# Tuning a minibinder against a Calditrichota phosphoesterase

The target is a phosphoesterase from Calditrichota, or possibly one domain of it: MKVGLISDTHGYLAPEVFSIFEGVELILHAGDIGNEQVIAELSAIAPVKAVYGNSDRFPLVSRYKRMNFFRLQKFYVCLTHIVSSPKTFAFQLFKMDKNVDVVIFGHTHRAEQARFKDILFVNPGSASQPRYGKAKSVAIMVVSNENIKVDFKYF

The starting design is a 90-residue minibinder: MELLASLEEVRRREREVVDALERGASGDELRRLLEEAARAISREDAERVGRMIDVMSGRFSPEEIVRIAARYFRYRLGRESVLARFFARQ

Folding the sequences together gives this model.
């Protein structure tokens, strides 16, 4: 299962995303969407699950949740915008009795992945507003019965 | 040969969308014409455009819906898309 990971679009979807996400079966947007136009454009590629971020306003904050939990094959996924640290967030998930395999997040505009215990944390970076001197980014997540593989795409 | 004929059909359908937009056609008519133009590319493209319009329905004006959908036609057909060229002039 091929999944597109995108975050921090801030109201602009770069045309490169259409080709980068060709063939994905699902898109996860980790917040700071900006407007409904971004969601509409992504929906042409594949179904979209999204959360709102700290810069999102009405009506986005009334349409989307702060945090989503769902299953992709055997893996339990948390989609959220802000993760201050993998350790602290993993502890919060444990207290919630959530046995999460993957956390998809955004906010920092930094493409990165890290593992804390058995939880994979993935930030696809910002598709529109990278840090100064850095490229825009998204990620492709391939979910199989055995594992999850993440490939970052810069543009 | 077959590919070129298909592109001419798609462009003709795109011109129907532009003509309808300029006439002030209803949102329902514009939706049908957009889906027909996408279907001339493929059945999958019609489904993709339909999902896009469903998200926008009740939130955007008919002209805004066509303008946003034109980004999809530019992606599929390139700069020579009739819809893409129409909105590039605006």

The site centers on a target helix running from Glu36 to Ile45, where small Ala40 and Ala44 lie among polar Gln37, Glu41 and Ser43. The target's Leu13, Phe18, Ser19 and Glu22 form a neighboring patch. The binder covers this surface with helices 3 and 4 and the loop between them.

Each variant is built on the best design so far, called the template, and compared with it. All structures and binding effects here come from computation, not experiment.

## 1. Val55 to Thr, Arg59 to Lys, Arg71 to Tyr

Changing Val55 to Thr, Arg59 to Lys and Arg71 to Tyr is predicted to be strongly deleterious. In the template, Val55 rests on target Ile39 and Ala40, and Arg59 pairs with target Glu36. Arg71 forms a salt bridge with target Glu41 and a hydrogen bond to the backbone of Leu13. Tyrosine cannot supply that charge, and threonine adds polarity to a greasy contact. Either could matter, but the variant has no reliable docked position to inspect.

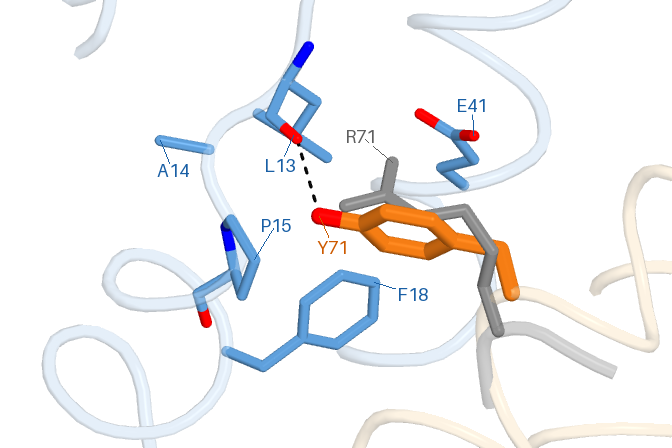
Arg71 to Tyr, with the old side chain in gray, the new one in orange, and target residues including Leu13 and Glu41 in blue. Only one of the repeated predictions is pictured each time, with dashes for its possible hydrogen bonds; the text follows the consensus of the predictions, so the two can differ.

## 2. Met52 to Ile, Phe60 to Tyr

With Met52 changed to Ile and Phe60 to Tyr, the design is predicted to bind far more weakly. Met52, in helix 3, lies across target Ala40, Glu41 and Ala44, while the loop's Phe60 meets target Glu36 and Gln37. The new contacts are uncertain. Branched isoleucine may fit poorly where methionine could bend, or the added hydroxyl may lack room.

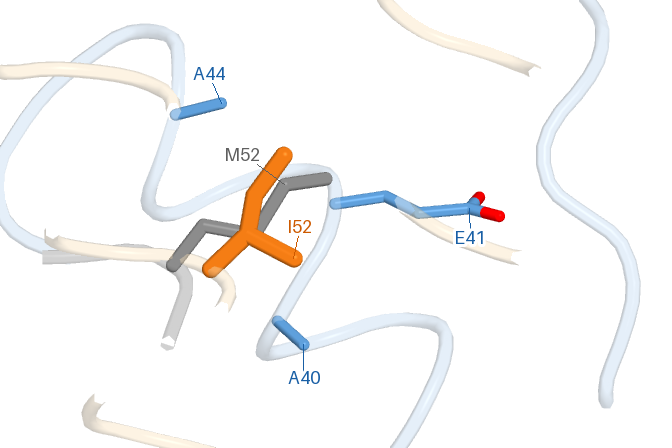
Met52 to Ile beside target Ala40, Glu41 and Ala44.

## 3. Arg48 to Ile, Arg51 to Glu

By the model, taking Arg48 to Ile and Arg51 to Glu makes binding much less likely. Both sit in helix 3, where Arg48 forms a salt bridge with target Glu22 and Arg51 hydrogen-bonds to the backbone of target Ser43. Neither new side chain can do the same, and the binder loses positive charge opposite an acidic site. That may be why no convincing complex emerges.

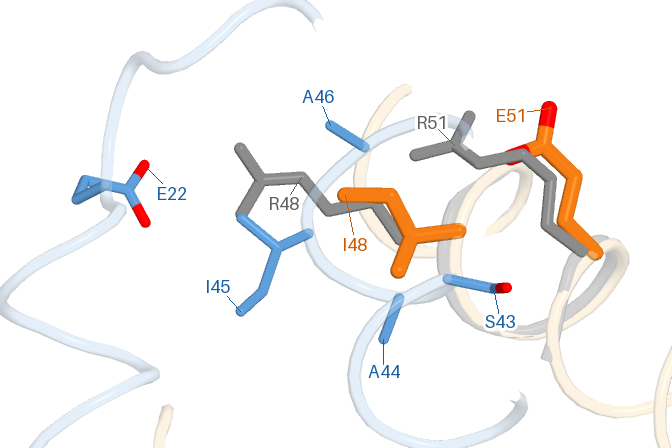
Arg48 to Ile and Arg51 to Glu, overlaid on the template's pose near target Glu22, Ser43 and Ala44.

## 4. Arg67 to Glu, Ile68 to Met, Tyr75 to Ile

This variant changes Arg67 to Glu, Ile68 to Met and Tyr75 to Ile, all in helix 4, and is predicted to bind much more weakly. Arg67 only grazes target Gln37, which Ile68 contacts more fully. Tyr75 lies against target Phe18 and Ser19 and hydrogen-bonds to Glu22. Losing its ring and hydroxyl is a plausible cause, though the variant's placement is too uncertain to tell.

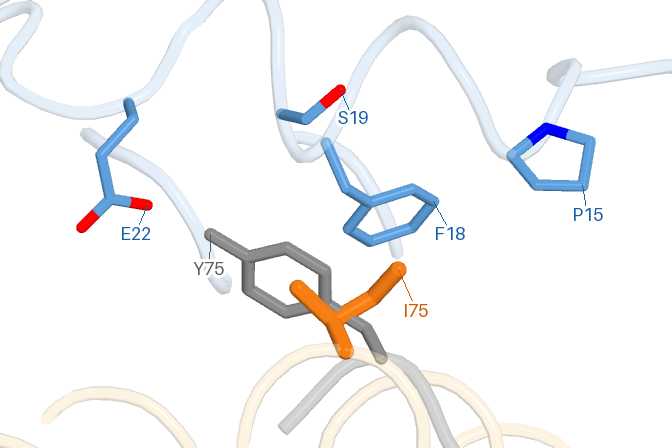
Tyr75 to Ile near target Phe18, Ser19 and Glu22.

## 5. Met52 to Leu, Arg59 to Ser, Phe60 to Tyr

Met52 to Leu, Arg59 to Ser and Phe60 to Tyr together are predicted to be highly deleterious. Serine cannot keep the salt bridge to target Glu36, and leucine brings a forked side chain toward target Ala40 and Ala44. Tyr60 again appears in a design with no clear binding mode, but its own share is unknown.

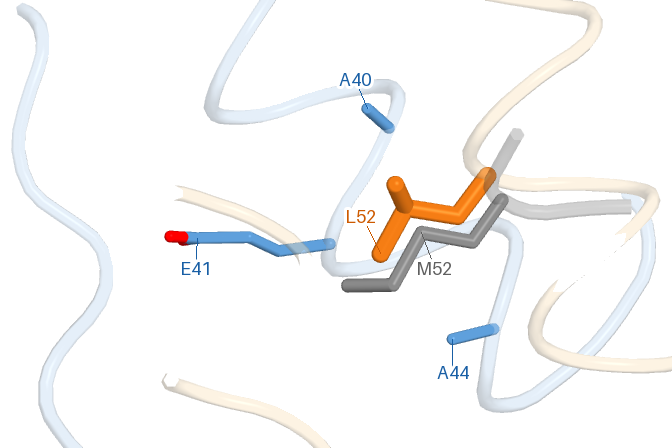
Met52 to Leu facing target Ala40, Glu41 and Ala44.

## 6. Arg59 to Lys, Glu80 to Arg

With Arg59 changed to Lys and Glu80 to Arg, the design is predicted to bind more tightly. Lys59 behaves much as arginine did, pairing with target Glu36 while sitting near the like charge of target Arg63. Loop position 80 makes no lasting target contact before or after. Elsewhere, binder Arg51 gains a hydrogen bond to the backbone of target Ala44.

A more positive binder may suit this acidic site, but the contacts do not settle which change helps. Both enter the template.

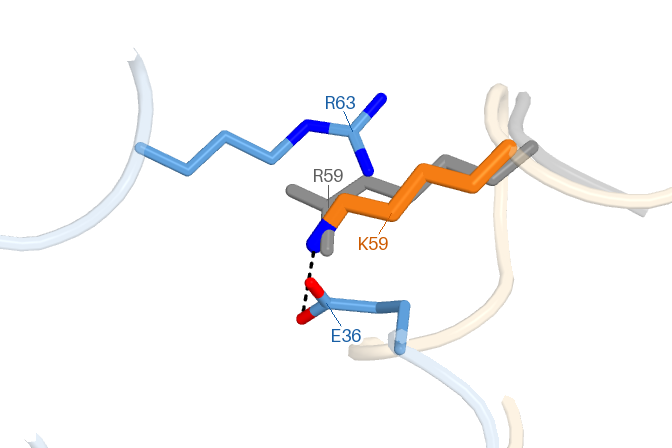
Arg59 to Lys beside target Glu36 and Arg63.

## 7. Met52 to Ala, Glu63 to Arg

Changing Met52 to Ala and the binder's Glu63 to Arg is predicted to be beneficial. Ala52 keeps the contact with target Ala44 but gives up Ala40 and Glu41. Binder position 63, in helix 4, has no steady partner on the target in either form. Binder Arg51 now lies along target Ser43, Ala46 and Pro47, although its hydrogen bond to Ala44 disappears, as does Arg48's salt bridge to target Glu22.

A smaller residue at 52 may let helix 3 settle differently, which would fit the poor results with isoleucine and leucine. The charge reversal could also contribute. Both changes carry forward.

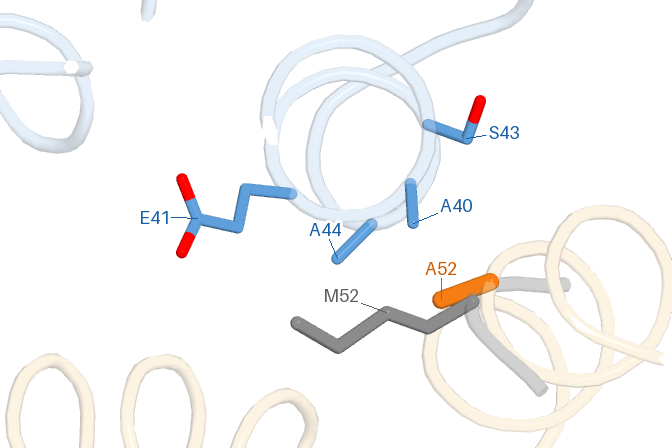
Met52 to Ala opposite target Ala40, Glu41, Ser43 and Ala44.

## 8. Arg48 to Met, Ile68 to Tyr

The variant with Arg48 changed to Met and Ile68 to Tyr is far less likely to bind, by the model. In the template, Arg48 touches target Ala44 and Ile68 touches target Gln37. Methionine removes a positive charge, and tyrosine may be too bulky to fit against the target helix. No dependable complex is available to separate these explanations.

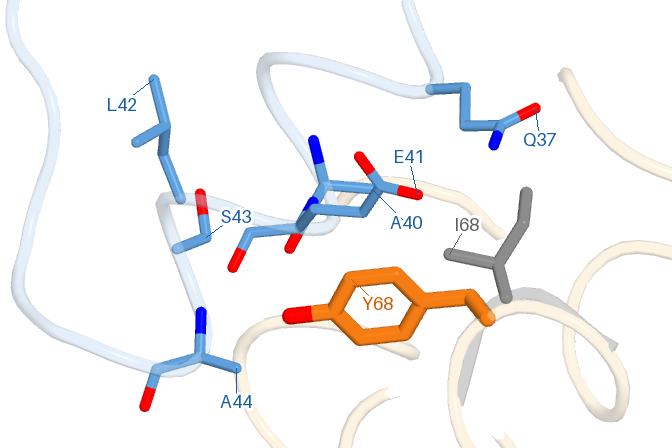
Ile68 to Tyr, overlaid on the template's pose beside target Gln37, Ala40 and Glu41.

## 9. Arg48 to Val, Arg51 to Tyr, Met56 to Ile

Here Arg48 goes to Val, Arg51 to Tyr and Met56 to Ile, and the design is predicted to bind much more weakly. The arginines cover the end of the target helix around Ser43 and Ala44, and Met56 leans on target Ala40. The replacements cannot be placed with confidence. Besides the lost charge, valine and isoleucine branch close to the backbone and may destabilize helix 3.

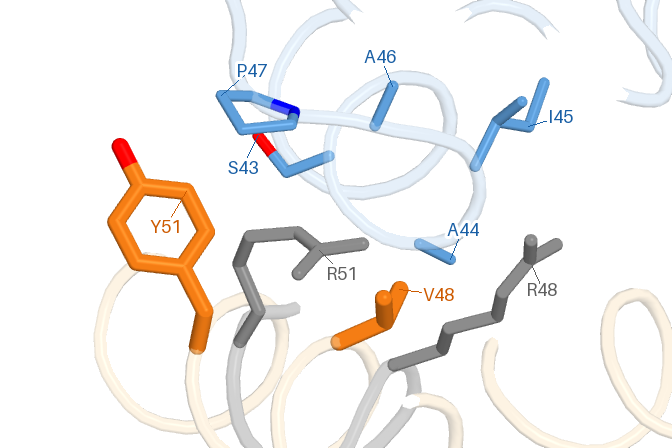
Arg51 to Tyr and Arg48 to Val near target Ser43 through Pro47.

## 10. Arg51 to Met, Lys59 to His, Arg71 to Phe

The model makes binding far less likely after changing Arg51 to Met, Lys59 to His and Arg71 to Phe. The original side chains make polar links to the target's Ser43 backbone, Glu36 and Glu41, respectively, and Arg71 also touches target Phe18. Phenylalanine could in principle keep that last contact, but these largely neutral replacements probably sacrifice the polar links. The binder finds no well-defined position.

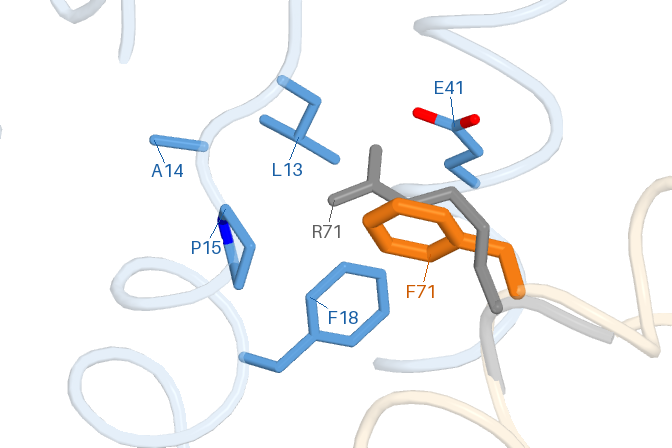
Arg71 to Phe among target Leu13, Phe18 and Glu41.

## 11. Met56 to Ala, Ser61 to Pro, Arg85 to Gln

This variant changes Met56 to Ala, Ser61 to Pro and Arg85 to Gln, and is predicted to bind more tightly. Ala56 only brushes target Ala40, where methionine rested, while binder Ile68 gains contacts with target Ala40 and Glu41. Position 61 in the loop and position 85 in helix 5 make no consistent target contact before or after.

Trimming the methionine may let helix 4 approach more closely, and proline may stiffen the loop, but neither effect is isolated. All three changes join the template.

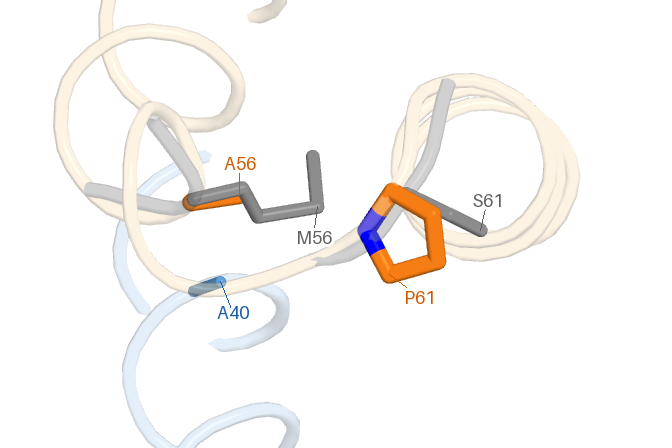
Met56 to Ala and Ser61 to Pro, shown with target Ala40.

## 12. Arg48 to Glu, Arg71 to Glu

Switching both Arg48 and Arg71 to Glu is predicted to be severely deleterious. In this template, Arg48 touches target Ala44 and hydrogen-bonds to the backbone of Ile45, while Arg71 still engages target Leu13 and Glu41. Charged glutamate cannot donate those hydrogen bonds, and at 71 it would probably repel Glu41. The modelled complex is too uncertain to confirm this.

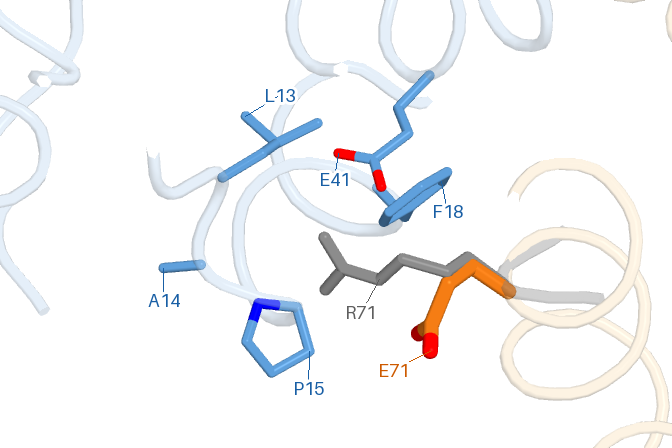
Arg71 to Glu, overlaid on the template's pose near target Leu13, Phe18 and Glu41.

## 13. Arg48 to Tyr, Tyr75 to Thr

With Arg48 changed to Tyr and Tyr75 to Thr, the design is predicted to bind far more weakly. A rigid ring at 48 may be unable to reproduce the bond to the backbone of target Ile45. Threonine at 75 is probably too short to span target Phe18 and Glu22. Where either ends up is unresolved.

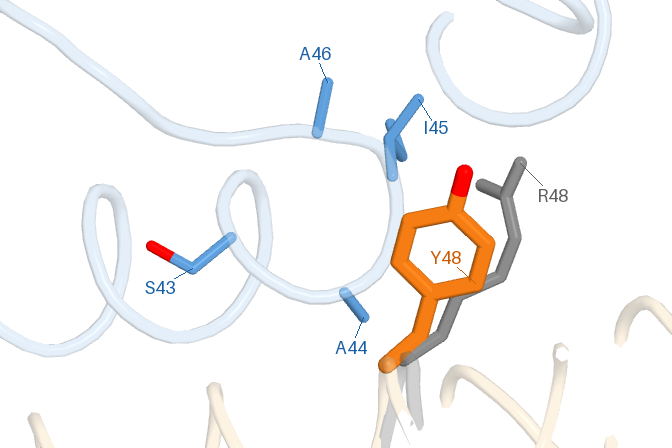
Arg48 to Tyr, overlaid on the template's pose beside target Ala44 and Ile45.

## 14. Arg51 to His, Lys59 to Leu, Arg71 to Tyr

Arg51 to His, Lys59 to Leu and Arg71 to Tyr leave the design much less likely to bind, by the model. Leucine and tyrosine cannot form the salt bridges to target Glu36 and Glu41, and histidine has less reach toward target Ser43. These combined losses may explain why the variant does not dock reliably.

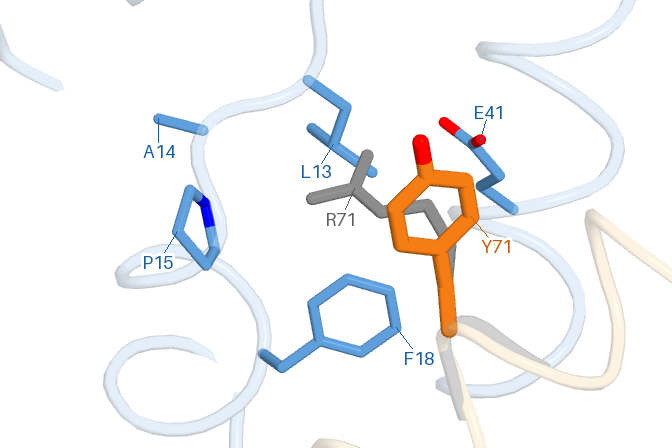
Arg71 to Tyr, overlaid on the template's pose among target Leu13, Phe18 and Glu41.

## 15. Phe60 to Asn, Arg71 to Lys, Tyr72 to Lys

Changing Phe60 to Asn, Arg71 to Lys and Tyr72 to Lys is predicted to be strongly deleterious. It removes the rings that cover target Glu36 and Gln37 (Phe60) and target Ala44 (Tyr72), and no trustworthy new contacts appear. Lys71 keeps the charge but lacks arginine's broad tip, which may be needed to reach target Leu13 and Glu41 together. Extra positive charge alone seems insufficient.

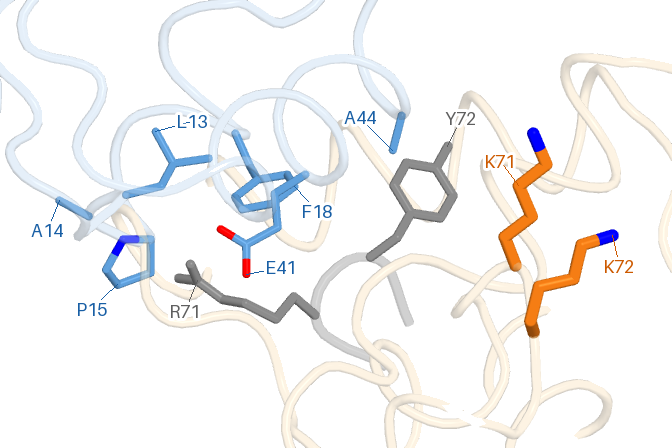
Arg71 to Lys and Tyr72 to Lys, overlaid on the template's pose near target Leu13, Glu41 and Ala44.

## 16. Arg51 to His, Arg71 to Ile

The variant taking Arg51 to His and Arg71 to Ile is predicted to bind much more weakly. These arginines hold the target backbone at Ser43 and Leu13. Histidine is shorter and isoleucine's side chain cannot hydrogen-bond, so both anchors may be lost, although the new arrangement is unclear.

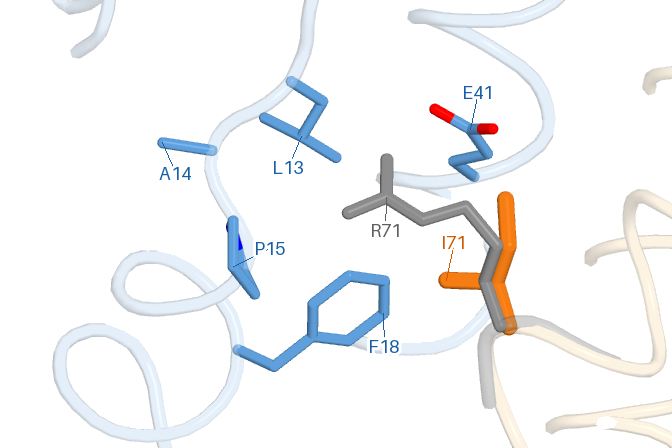
Arg71 to Ile, overlaid on the template's pose beside target Leu13, Phe18 and Glu41.

## 17. Phe60 to Pro, Tyr75 to Asn

By the model, binding is far less likely with Phe60 changed to Pro and Tyr75 to Asn. The binder loses aromatic surface against target Glu36 and Gln37 on one side and Phe18 and Ser19 on the other. A proline next to Pro61 may also distort the loop. Without a credible bound structure, both remain possible causes.

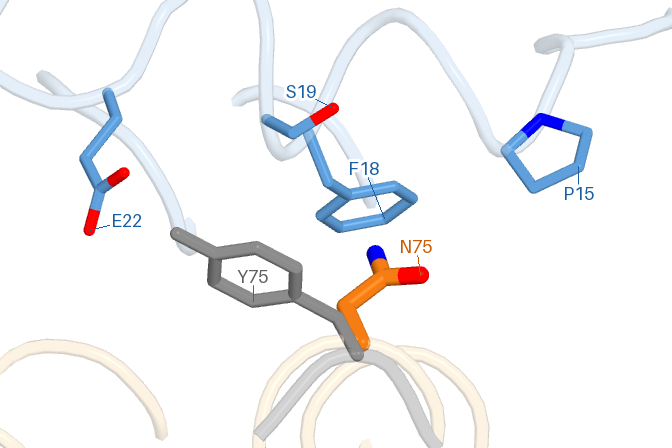
Tyr75 to Asn, overlaid on the template's pose near target Phe18, Ser19 and Glu22.

## 18. Ala52 to Ile, Ala56 to Glu, Arg71 to Gln

Ala52 to Ile, Ala56 to Glu and Arg71 to Gln together are predicted to be highly deleterious. Bulk returns opposite target Ala44 and Ala40, a negative charge approaches an acidic surface, and glutamine cannot form the salt bridge to target Glu41. Any of these could be why the binder has no settled position.

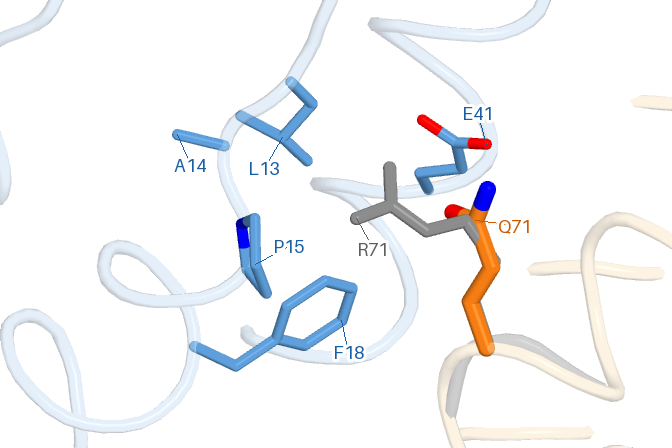
Arg71 to Gln, overlaid on the template's pose facing target Leu13, Phe18 and Glu41.

## The resulting design

The best design overall is variant 11: MELLASLEEVRRREREVVDALERGASGDELRRLLEEAARAISREDAERVGRAIDVASGKFPPREIVRIAARYFRYRLGRRSVLAQFFARQ

It carries Met52 to Ala, Met56 to Ala, Arg59 to Lys, Ser61 to Pro, Glu63 to Arg, Glu80 to Arg and Arg85 to Gln. It is predicted to bind much more tightly than the starting design, and its interface is modelled with confidence.

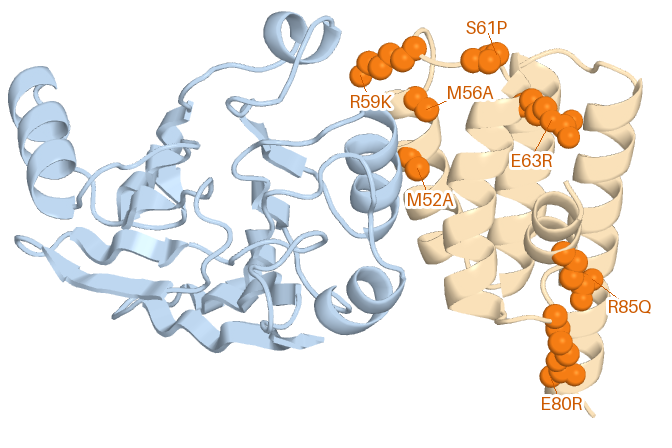
The final complex, with the target in pale blue, the binder in pale orange and side chains that differ from the start as orange spheres.

## What this target wants from a binder

The predictions favor long, positive side chains around the target helix. Binder Arg48, Arg51 and Arg71 hydrogen-bond to the target backbone at Ile45, Ser43 and Leu13, respectively, while Arg71 and Lys59 pair with target Glu41 and Glu36. Every variant replacing one of those arginines fares much worse, whereas position 59 accepts arginine or lysine.

Opposite target Ala40 and Ala44, the predictions favor alanine at binder positions 52 and 56, alongside compact, nonpolar Val55 and Ile68. They also favor keeping the binder's rings: Phe60 against target Glu36 and Gln37, Tyr72 against target Ala44, and Tyr75 against target Phe18 with a hydrogen bond to Glu22.

They disfavor branched side chains at 52 and 56, acidic residues facing the site, and replacing those rings, even Phe60 with tyrosine. Because every variant combines changes, these preferences are inferences from the overall pattern, with no single position tested alone.